# A minibinder against a putative actinomycete acetyltransferase

Target, a putative acetyltransferase from Actinomycetes: MSNDRLMRIHSPEFKAMSERVLHATELTSRLNVLPFDDEAGKADLFERILGKPLPDRVTVYPPFYTDHGLRLELAERVFINQNCTFLDYAGIRLAERVMVGPKATFITVGHPVDPQERRGWLSGGPIDVQENAWIGAGAMILPGVTIGRDAVVAAGAVVTDDVPPATLVTGGKATVSRQW

Starting binder, 69 residues: DDDDDDDDDEDDELLAELDVPELQVLMSKFAADPDIDAENVERLMSRRNRIFDAMDAAWDAEDARRRRR

Here is the predicted structure of the unmutated complex.
Amino acid sequence: MSNDRLMRIHSPEFKAMSERVLHATELTSRLNVLPFDDEAGKADLFERILGKPLPDRVTVYPPFYTDHGLRLELAERVFINQNCTFLDYAGIRLAERVMVGPKATFITVGHPVDPQERRGWLSGGPIDVQENAWIGAGAMILPGVTIGRDAVVAAGAVVTDDVPPATLVTGGKATVSRQW
Amino acid sequence: DDDDDDDDDEDDELLAELDVPELQVLMSKFAADPDIDAENVERLMSRRNRIFDAMDAAWDAEDARRRRR
């Protein structure tokens, strides 16, 4: 049986997550004010944020945000543009050559919709972004989503379901509502 | 290598002249417009892949220079 529940709010696991969120926030606040050419400083902070060194040939433009970091797996040659946010407690994997546009947001944890479950639980699921996928600017990837190889998520799209390989998904675009 | 045409060849020559920071800037400028169609997305994906290839080539050249000292 699939279980969307991740943790009970008063649990030791919730307390540990809460402590990690505070620590990750401290680390990213320091990362995001480093001079861009401070390669040693960036490498040190990324290792502390991710729990392992950045892979070879990864590009990350600041600011970078995570509320956990230790469940974010980056492959080689990943490109992460400015202002991206990774809420990775249930796991986020970005495969080789994934390109992430500015202000993209990845969310793996939330509150259950059922009011009885909402009071005592957090829910979620992992996100897996497969090789060479392109996540457009301002896209939002919700819990449990797989983005297939070579897929493209257009700017601003809100993705709640898996995207097949070599598939373009789009969200709504602005339309004229009124002129004056 | 994929669907070659004259535009792709000119892009490859330009990309070969750029260093890693310049290629990173080009990569940072990609946008997938909300109303992009399949033909245009395929063209942008092809260009993005060529920029990644150029970045690898530039990194390989830097690595080779370091090994020669």

The site lies in the target's loops. Phe79, Met99, Trp134, Val152 and Leu168 offer nonpolar surface, flanked by Arg57, Arg77, Arg97, Asn132 and Lys173. The binder meets it with helix 2, helix 3 and the loop between them. All structures and effects on binding here are computed predictions, not measurements.

Each variant is built on and compared with the reference, the best design so far.

## Phe30 to Leu, Leu44 to Phe, Arg48 to Glu, Asp53 to Gln

Binder Phe30 rests on target Met99 and Trp134, and Leu44 on Trp134. Binder Arg48 lies against target Met99 and hydrogen-bonds to Asn132 and nearby backbone, while Asp53 pairs with target Arg97. Together, these mutations are a predicted setback for binding.

Leu30 and Phe44 keep their partners, but Glu48 retains only Met99 and Gln53 loses Arg97. Glutamate cannot donate hydrogen bonds to backbone carbonyls, which may contribute to the loss.

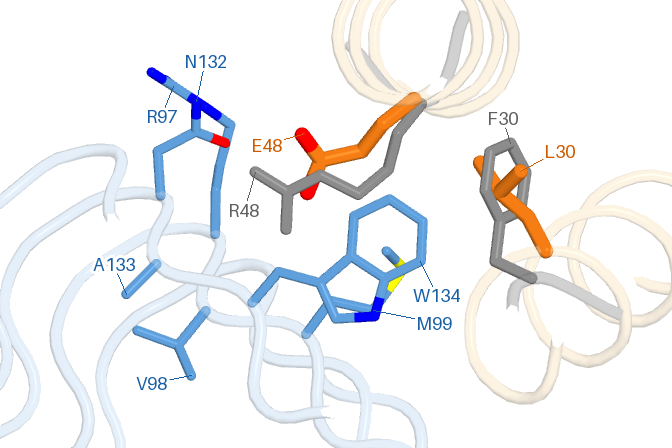
Arg48 to Glu and Phe30 to Leu near target Met99, Asn132 and Trp134, with old side chains gray, new ones orange and target residues blue. Here and below, any dashes link polar atoms that lie close in one sampled model; the text counts only contacts that most of the models share.

## Asp53 to Ala

This mutation alone changes binder Asp53, the helix 3 partner of target Arg97. With Ala53, the binder is expected to bind about as tightly, and the reference stays.

The salt bridge disappears. It seems dispensable, perhaps because binder Asp56 also pairs with that arginine.

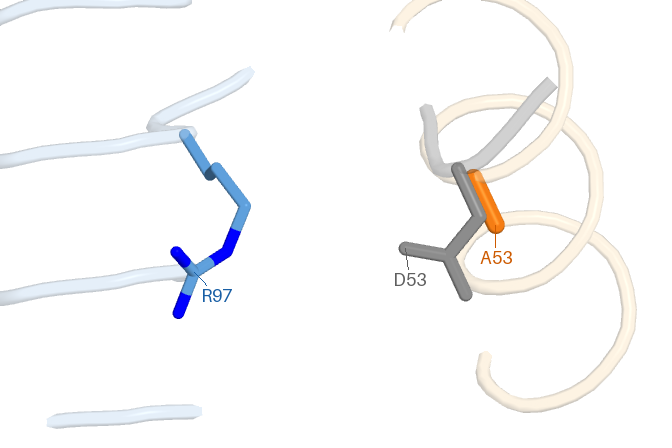
Asp53 to Ala beside target Arg97.

## Phe30 to Leu, Ala31 to Val, Asp56 to Leu, Asp63 to Leu

Binder Phe30 touches target Met99 and Trp134, and Ala31 grazes Trp134. Binder Asp56 forms salt bridges with target Arg57, Arg77 and Arg97, and Asp63 with Arg57. When this variant is modeled, the complex is greatly destabilized.

No reliable pose emerges. Removing acids that face an arginine cluster is a plausible cause, as is crowding by Val31.

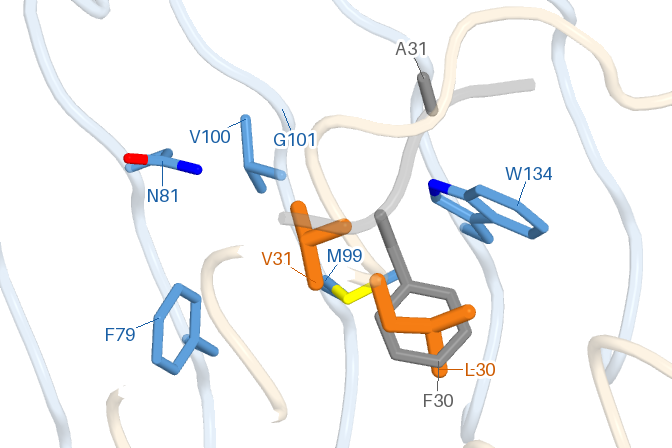
Ala31 to Val and Phe30 to Leu, laid onto the reference pose near target Phe79, Met99 and Trp134.

## Gln24 to Asn

Binder Gln24, in helix 2, hydrogen-bonds to target Thr59, touches Phe79 and makes a backbone hydrogen bond with Tyr61. The substitution is roughly neutral for predicted affinity and is not adopted.

Asn24 keeps only Thr59, hydrogen bond included, so a shorter amide appears sufficient.

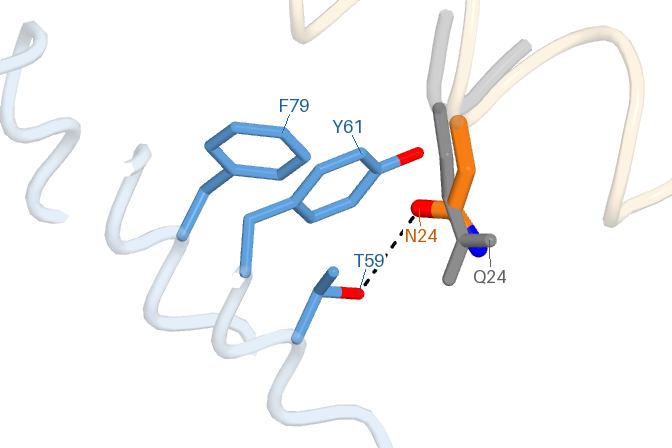
Gln24 to Asn near target Thr59, Tyr61 and Phe79.

## Val41 to Ser, Leu44 to Phe, Arg48 to Gln, Phe52 to Val

Along binder helix 3, Val41 touches target Val152 and Leu168, Leu44 touches Trp134, Arg48 bonds around Asn132, and Phe52 covers Phe79 and Arg97. Predicted binding after these mutations is sharply reduced.

The binder has no dependable placement. Ser41 and Val52 both give up nonpolar surface, which may weaken the helix's grip at separate points.

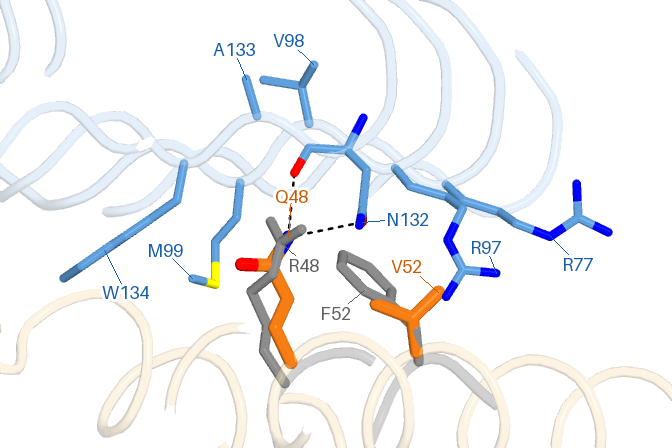
Arg48 to Gln and Phe52 to Val near target Arg97, Met99 and Asn132.

## Asn49 to His

Binder Asn49 hydrogen-bonds to target Asn132. Introduced into this binder, histidine is predicted to be about neutral, leaving the reference in place.

His49 leans on Asn132 without the hydrogen bond. Either that bond adds little or the ring's contact compensates.

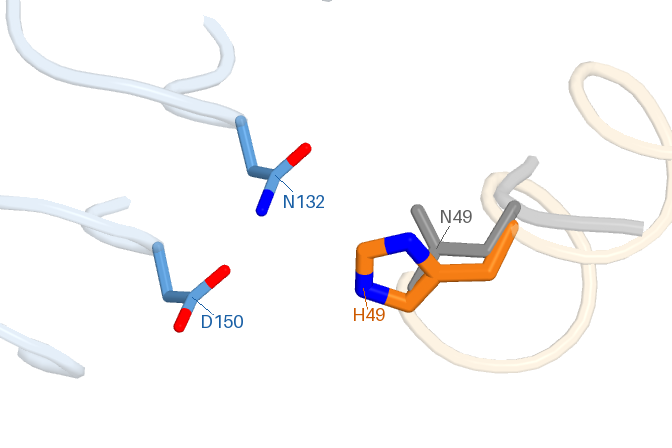
Asn49 to His near target Asn132 and Asp150.

## Asp37 to Thr

Binder Asp37 sits in the loop before helix 3 and only brushes target Leu168. With Thr37, the binder is expected to bind more tightly, and this variant becomes the reference.

Thr37 merely skims target Leu168 and Lys173. Binder Ala31 gains contact with target Met99 and a backbone hydrogen bond with Trp134, while Ala32 shifts to target Pro102. The neutral Ala53 variant shows the same shifts, so contacts do not explain the gain. Threonine might favor a suitable loop shape.

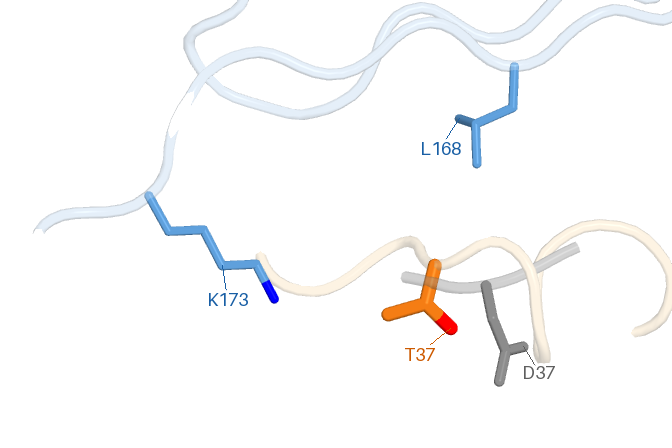
Asp37 to Thr near target Leu168 and Lys173.

## Asp33 to Tyr, Ile36 to Leu, Arg48 to Glu, Asp60 to Phe

Binder loop residues Asp33 and Ile36 now touch target Trp134, with Ile36 also reaching Val152. Binder Arg48 bonds to target Asn132 and the Arg97 backbone, and Asp60 pairs with Arg57. When these mutations are modeled, the complex is severely destabilized.

The pose is too uncertain to interpret. Glu48 again appears in a weaker variant, but a bulkier loop or the removal of Asp60's charge could also be responsible.

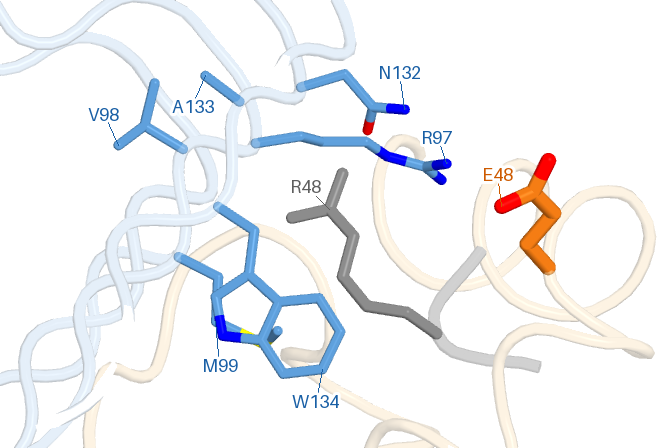
Arg48 to Glu, laid onto the reference pose near target Arg97, Met99 and Asn132.

## Ser28 to Ala, Phe30 to Leu, Pro34 to Leu, Arg48 to Lys

Binder Ser28 lies against target Tyr61 and Phe79, Phe30 against Met99 and Trp134, and Pro34 just reaches Ala155. Binder Arg48 donates hydrogen bonds around target Asn132. The set is about neutral for predicted affinity and is not carried forward.

Ala28 and Leu30 preserve their contacts, Leu34 remains peripheral, and Lys48 keeps arginine's hydrogen-bond partners. Such close mimicry probably explains the tolerance.

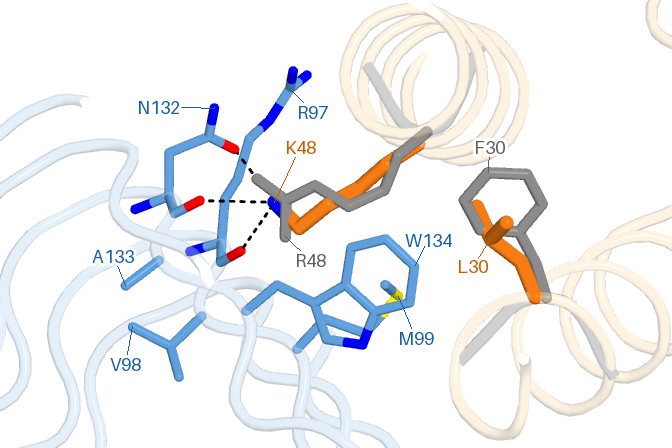
Arg48 to Lys and Phe30 to Leu near target Met99, Asn132 and Trp134.

## Ile36 to Leu, Asn49 to Ser, Phe52 to Glu, Asp53 to Glu

Binder Ile36 touches target Trp134 and Val152, Asn49 bonds to Asn132, Phe52 covers Arg97 and Met99, and Asp53 pairs with Arg97. Computed binding after these mutations is greatly reduced.

Leu36 keeps its partners and adds target Ala154. Ser49 and Glu53 make no lasting contact, Glu52 hardly reaches the target, and binder Asp56 loses target Arg97. Since single mutations at 49 and 53 are tolerated, losing the ring at 52 is the leading suspect.

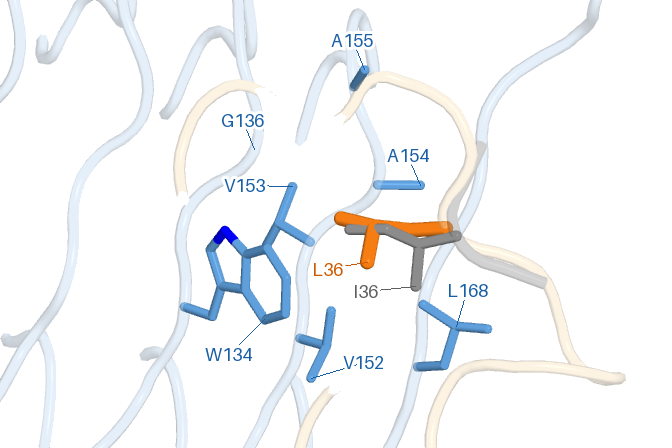
Ile36 to Leu near target Trp134, Val152 and Ala154.

## Asp11 to Phe, Ser28 to Ala, Phe30 to Leu, Arg48 to Met

Binder Asp11, in helix 1, has no steady partner on the target. Binder Ser28 touches target Tyr61 and Phe79, Phe30 touches Met99 and Trp134, and Arg48 spans Met99 and Asn132. This combination is a predicted improvement for binding, and all four mutations enter the reference.

Phe11 stays off the interface, Ala28 and Leu30 keep their contacts, and binder Ile36 gains target Ala154. Met48 nestles against target Met99 and Asn132 without hydrogen bonds, so arginine's bonds are evidently not required. A flexible nonpolar chain may be cheaper to bury there than a charge. Still, no variant isolates Met48, and the other mutations may contribute.

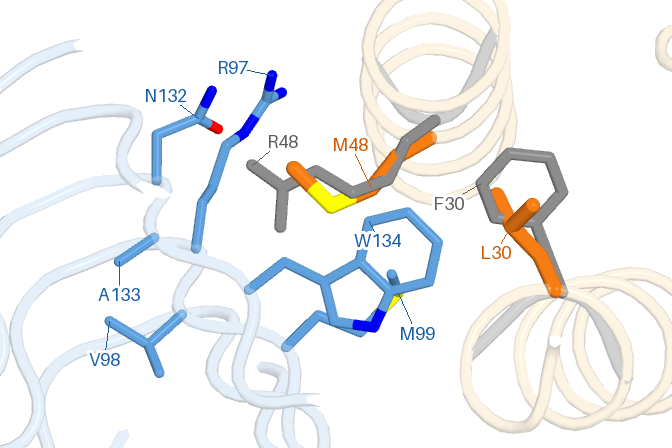
Arg48 to Met and Phe30 to Leu near target Met99, Asn132 and Trp134.

## Trp59 to Phe

Binder Trp59, late in helix 3, lies against target Arg57. With Phe59, the binder is expected to bind far less tightly.

Phenylalanine still touches Arg57, but distant contacts lapse: binder Leu30 loses target Met99, Asp33 loses Trp134 and Asp35 loses Lys173. Tryptophan's larger, electron-rich ring generally makes a stronger partner for arginine, and it may help hold the whole binder in position.

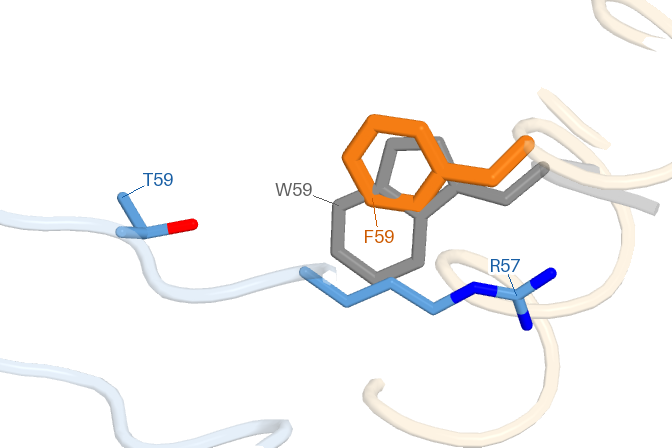
Trp59 to Phe near target Arg57 and Thr59.

## Asp35 to Ala, Leu44 to Val, Phe52 to Leu, Asp56 to Phe

Binder Asp35 pairs with target Lys173, Leu44 touches Trp134, Phe52 covers Phe79, Arg97 and Met99, and Asp56 engages the arginine cluster. When this variant is modeled, the complex is strongly destabilized.

Val44 keeps Trp134, but Ala35 loses its salt bridge and Leu52 no longer reaches Phe79. Phe56 touches target Arg57 and Arg77 without balancing their charge. Lost charge pairing and thinner packing probably both matter.

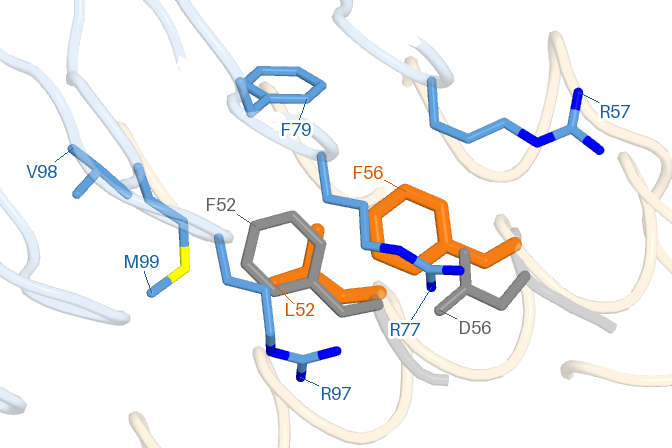
Phe52 to Leu and Asp56 to Phe near target Arg57, Arg77, Phe79 and Arg97.

## Pro21 to Arg

Binder Pro21, in helix 2, makes no persistent target contact. The substitution greatly reduces predicted affinity.

No trustworthy pose results, and direct contacts offer no explanation. Proline may set the start of the helix, or arginine may be unwelcome near a positively charged site.

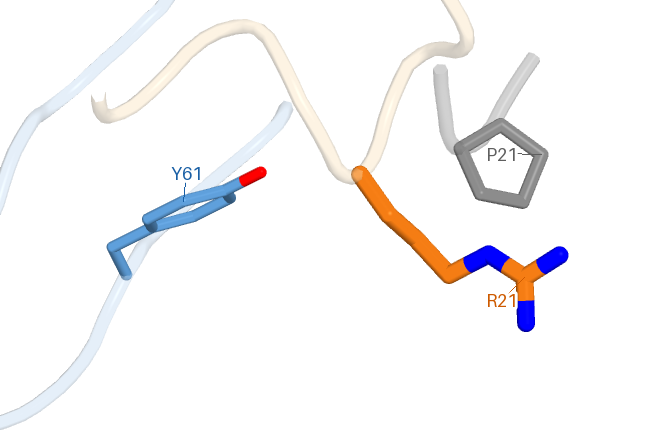
Pro21 to Arg, laid onto the reference pose near target Tyr61.

## Leu30 to Tyr, Pro34 to Leu, Phe52 to Asp, Trp59 to Asp

Binder Leu30 touches target Met99 and Trp134, Pro34 grazes Ala155, Phe52 covers Phe79, Arg97 and Met99, and Trp59 rests on Arg57. Modeled binding after these mutations is much reduced.

Asp52 forms salt bridges with target Arg77 and Arg97, and Asp59 with Arg57. Tyr30 scarcely meets Trp134, and Leu34 stays marginal. Exposed charge pairs apparently cannot make up for the lost nonpolar packing.

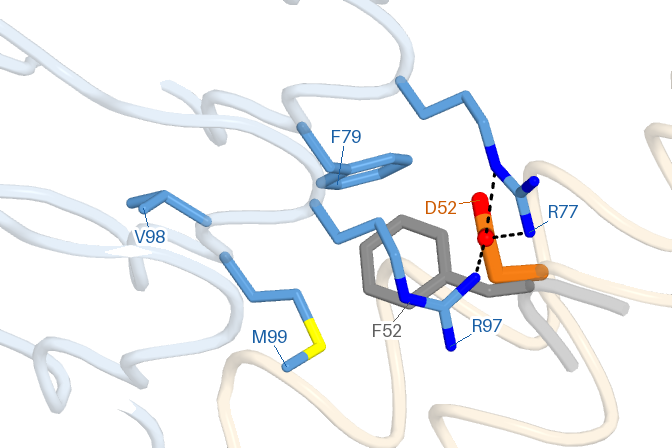
Phe52 to Asp near target Arg77, Phe79 and Arg97.

## Asp63 to Glu

Binder Asp63 pairs with target Arg57. Introduced into this binder, glutamate is predicted to make little difference, and the reference stands.

Glu63 keeps the salt bridge, suggesting that either length of acid fits.

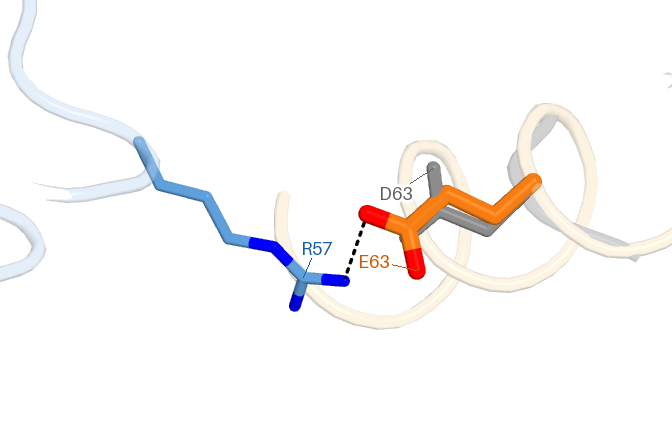
Asp63 to Glu beside target Arg57.

## Ile36 to Val, Asn49 to Gln, Phe52 to Trp, Asp56 to Gln

Binder Ile36 touches target Trp134, Val152 and Ala154, and Asn49 bonds to Asn132. Binder Phe52 covers target Phe79, Arg97 and Met99, next to Asp56 at the arginine cluster. With these mutations, the binder is expected to bind much less tightly.

Its placement becomes unreliable. Gln56 removes a charge and Trp52 may be too bulky, though neither is tested alone.

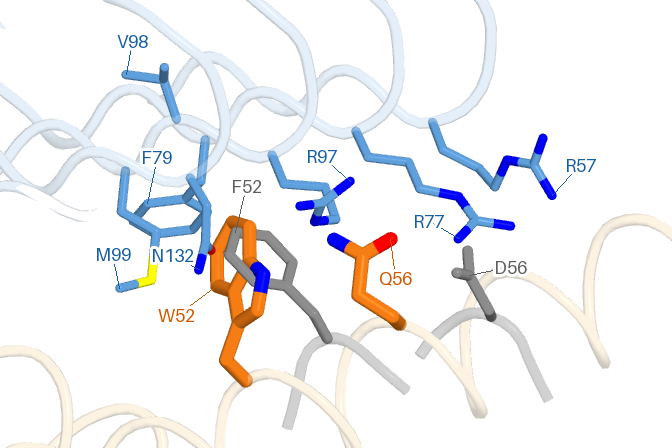
Phe52 to Trp and Asp56 to Gln near target Arg57, Arg77, Phe79 and Arg97.

## Glu10 to Ala

Binder Glu10, in helix 1, has no steady target contact. When Ala10 is modeled, the complex is essentially unaffected, so the reference is retained.

Alanine makes no contact either, consistent with a position away from the site.

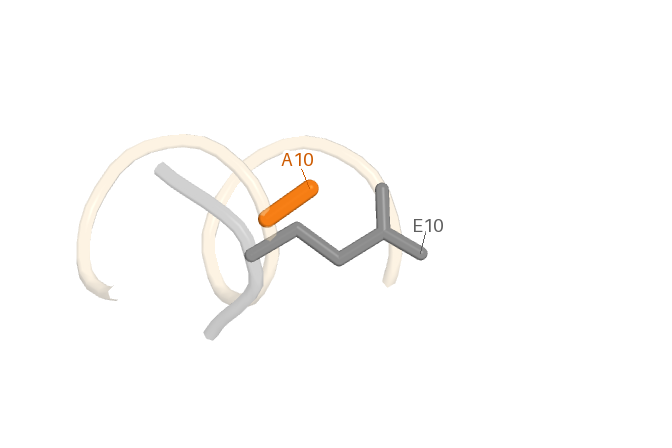
Glu10 to Ala, with no target residue close enough to be drawn.

## The resulting design and what the target wants

The best design overall: DDDDDDDDDEFDELLAELDVPELQVLMAKLAADPDITAENVERLMSRMNRIFDAMDAAWDAEDARRRRR

It carries Asp11 to Phe, Ser28 to Ala, Phe30 to Leu, Asp37 to Thr and Arg48 to Met. It is predicted to bind far better than the start, with a confidently modeled interface.

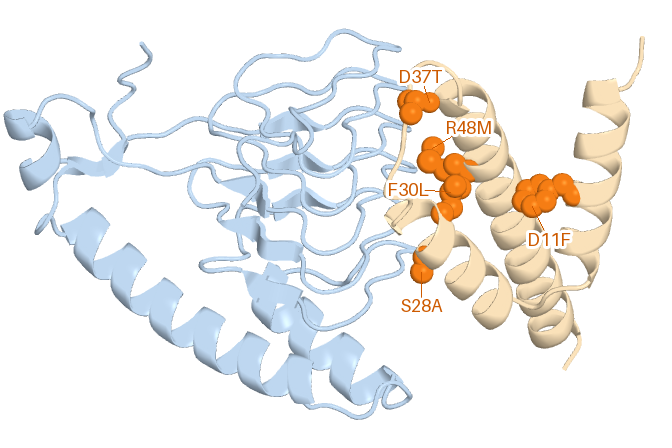
The final complex, target pale blue and binder pale orange, with side chains that differ from the start as orange spheres.

The predictions favor a nonpolar center. Binder Met27, Leu30, Ala31, Met48 and Phe52 gather around target Met99, while Ile36, Val41, Leu44 and Met45 cover target Trp134, Val152 and Leu168. Small side chains suit binder position 28, an amide suits 24, and threonine is preferred to aspartate at 37. At 48, methionine belongs to the best design and arginine or lysine is workable, whereas glutamate and glutamine appear only in weaker combinations.

At the target's arginines, the predictions favor rings and acids together: binder Phe52 and Trp59, with Asp56, Asp60 and either acid at 63. Binder positions 10, 49 and 53 each tolerate a tested single mutation.

The clearest changes to avoid are Trp59 to Phe and Pro21 to Arg, each predicted to be very costly alone. Every variant replacing binder Phe52 or Asp56 also fares much worse, though always alongside other mutations, so the predictions favor keeping both.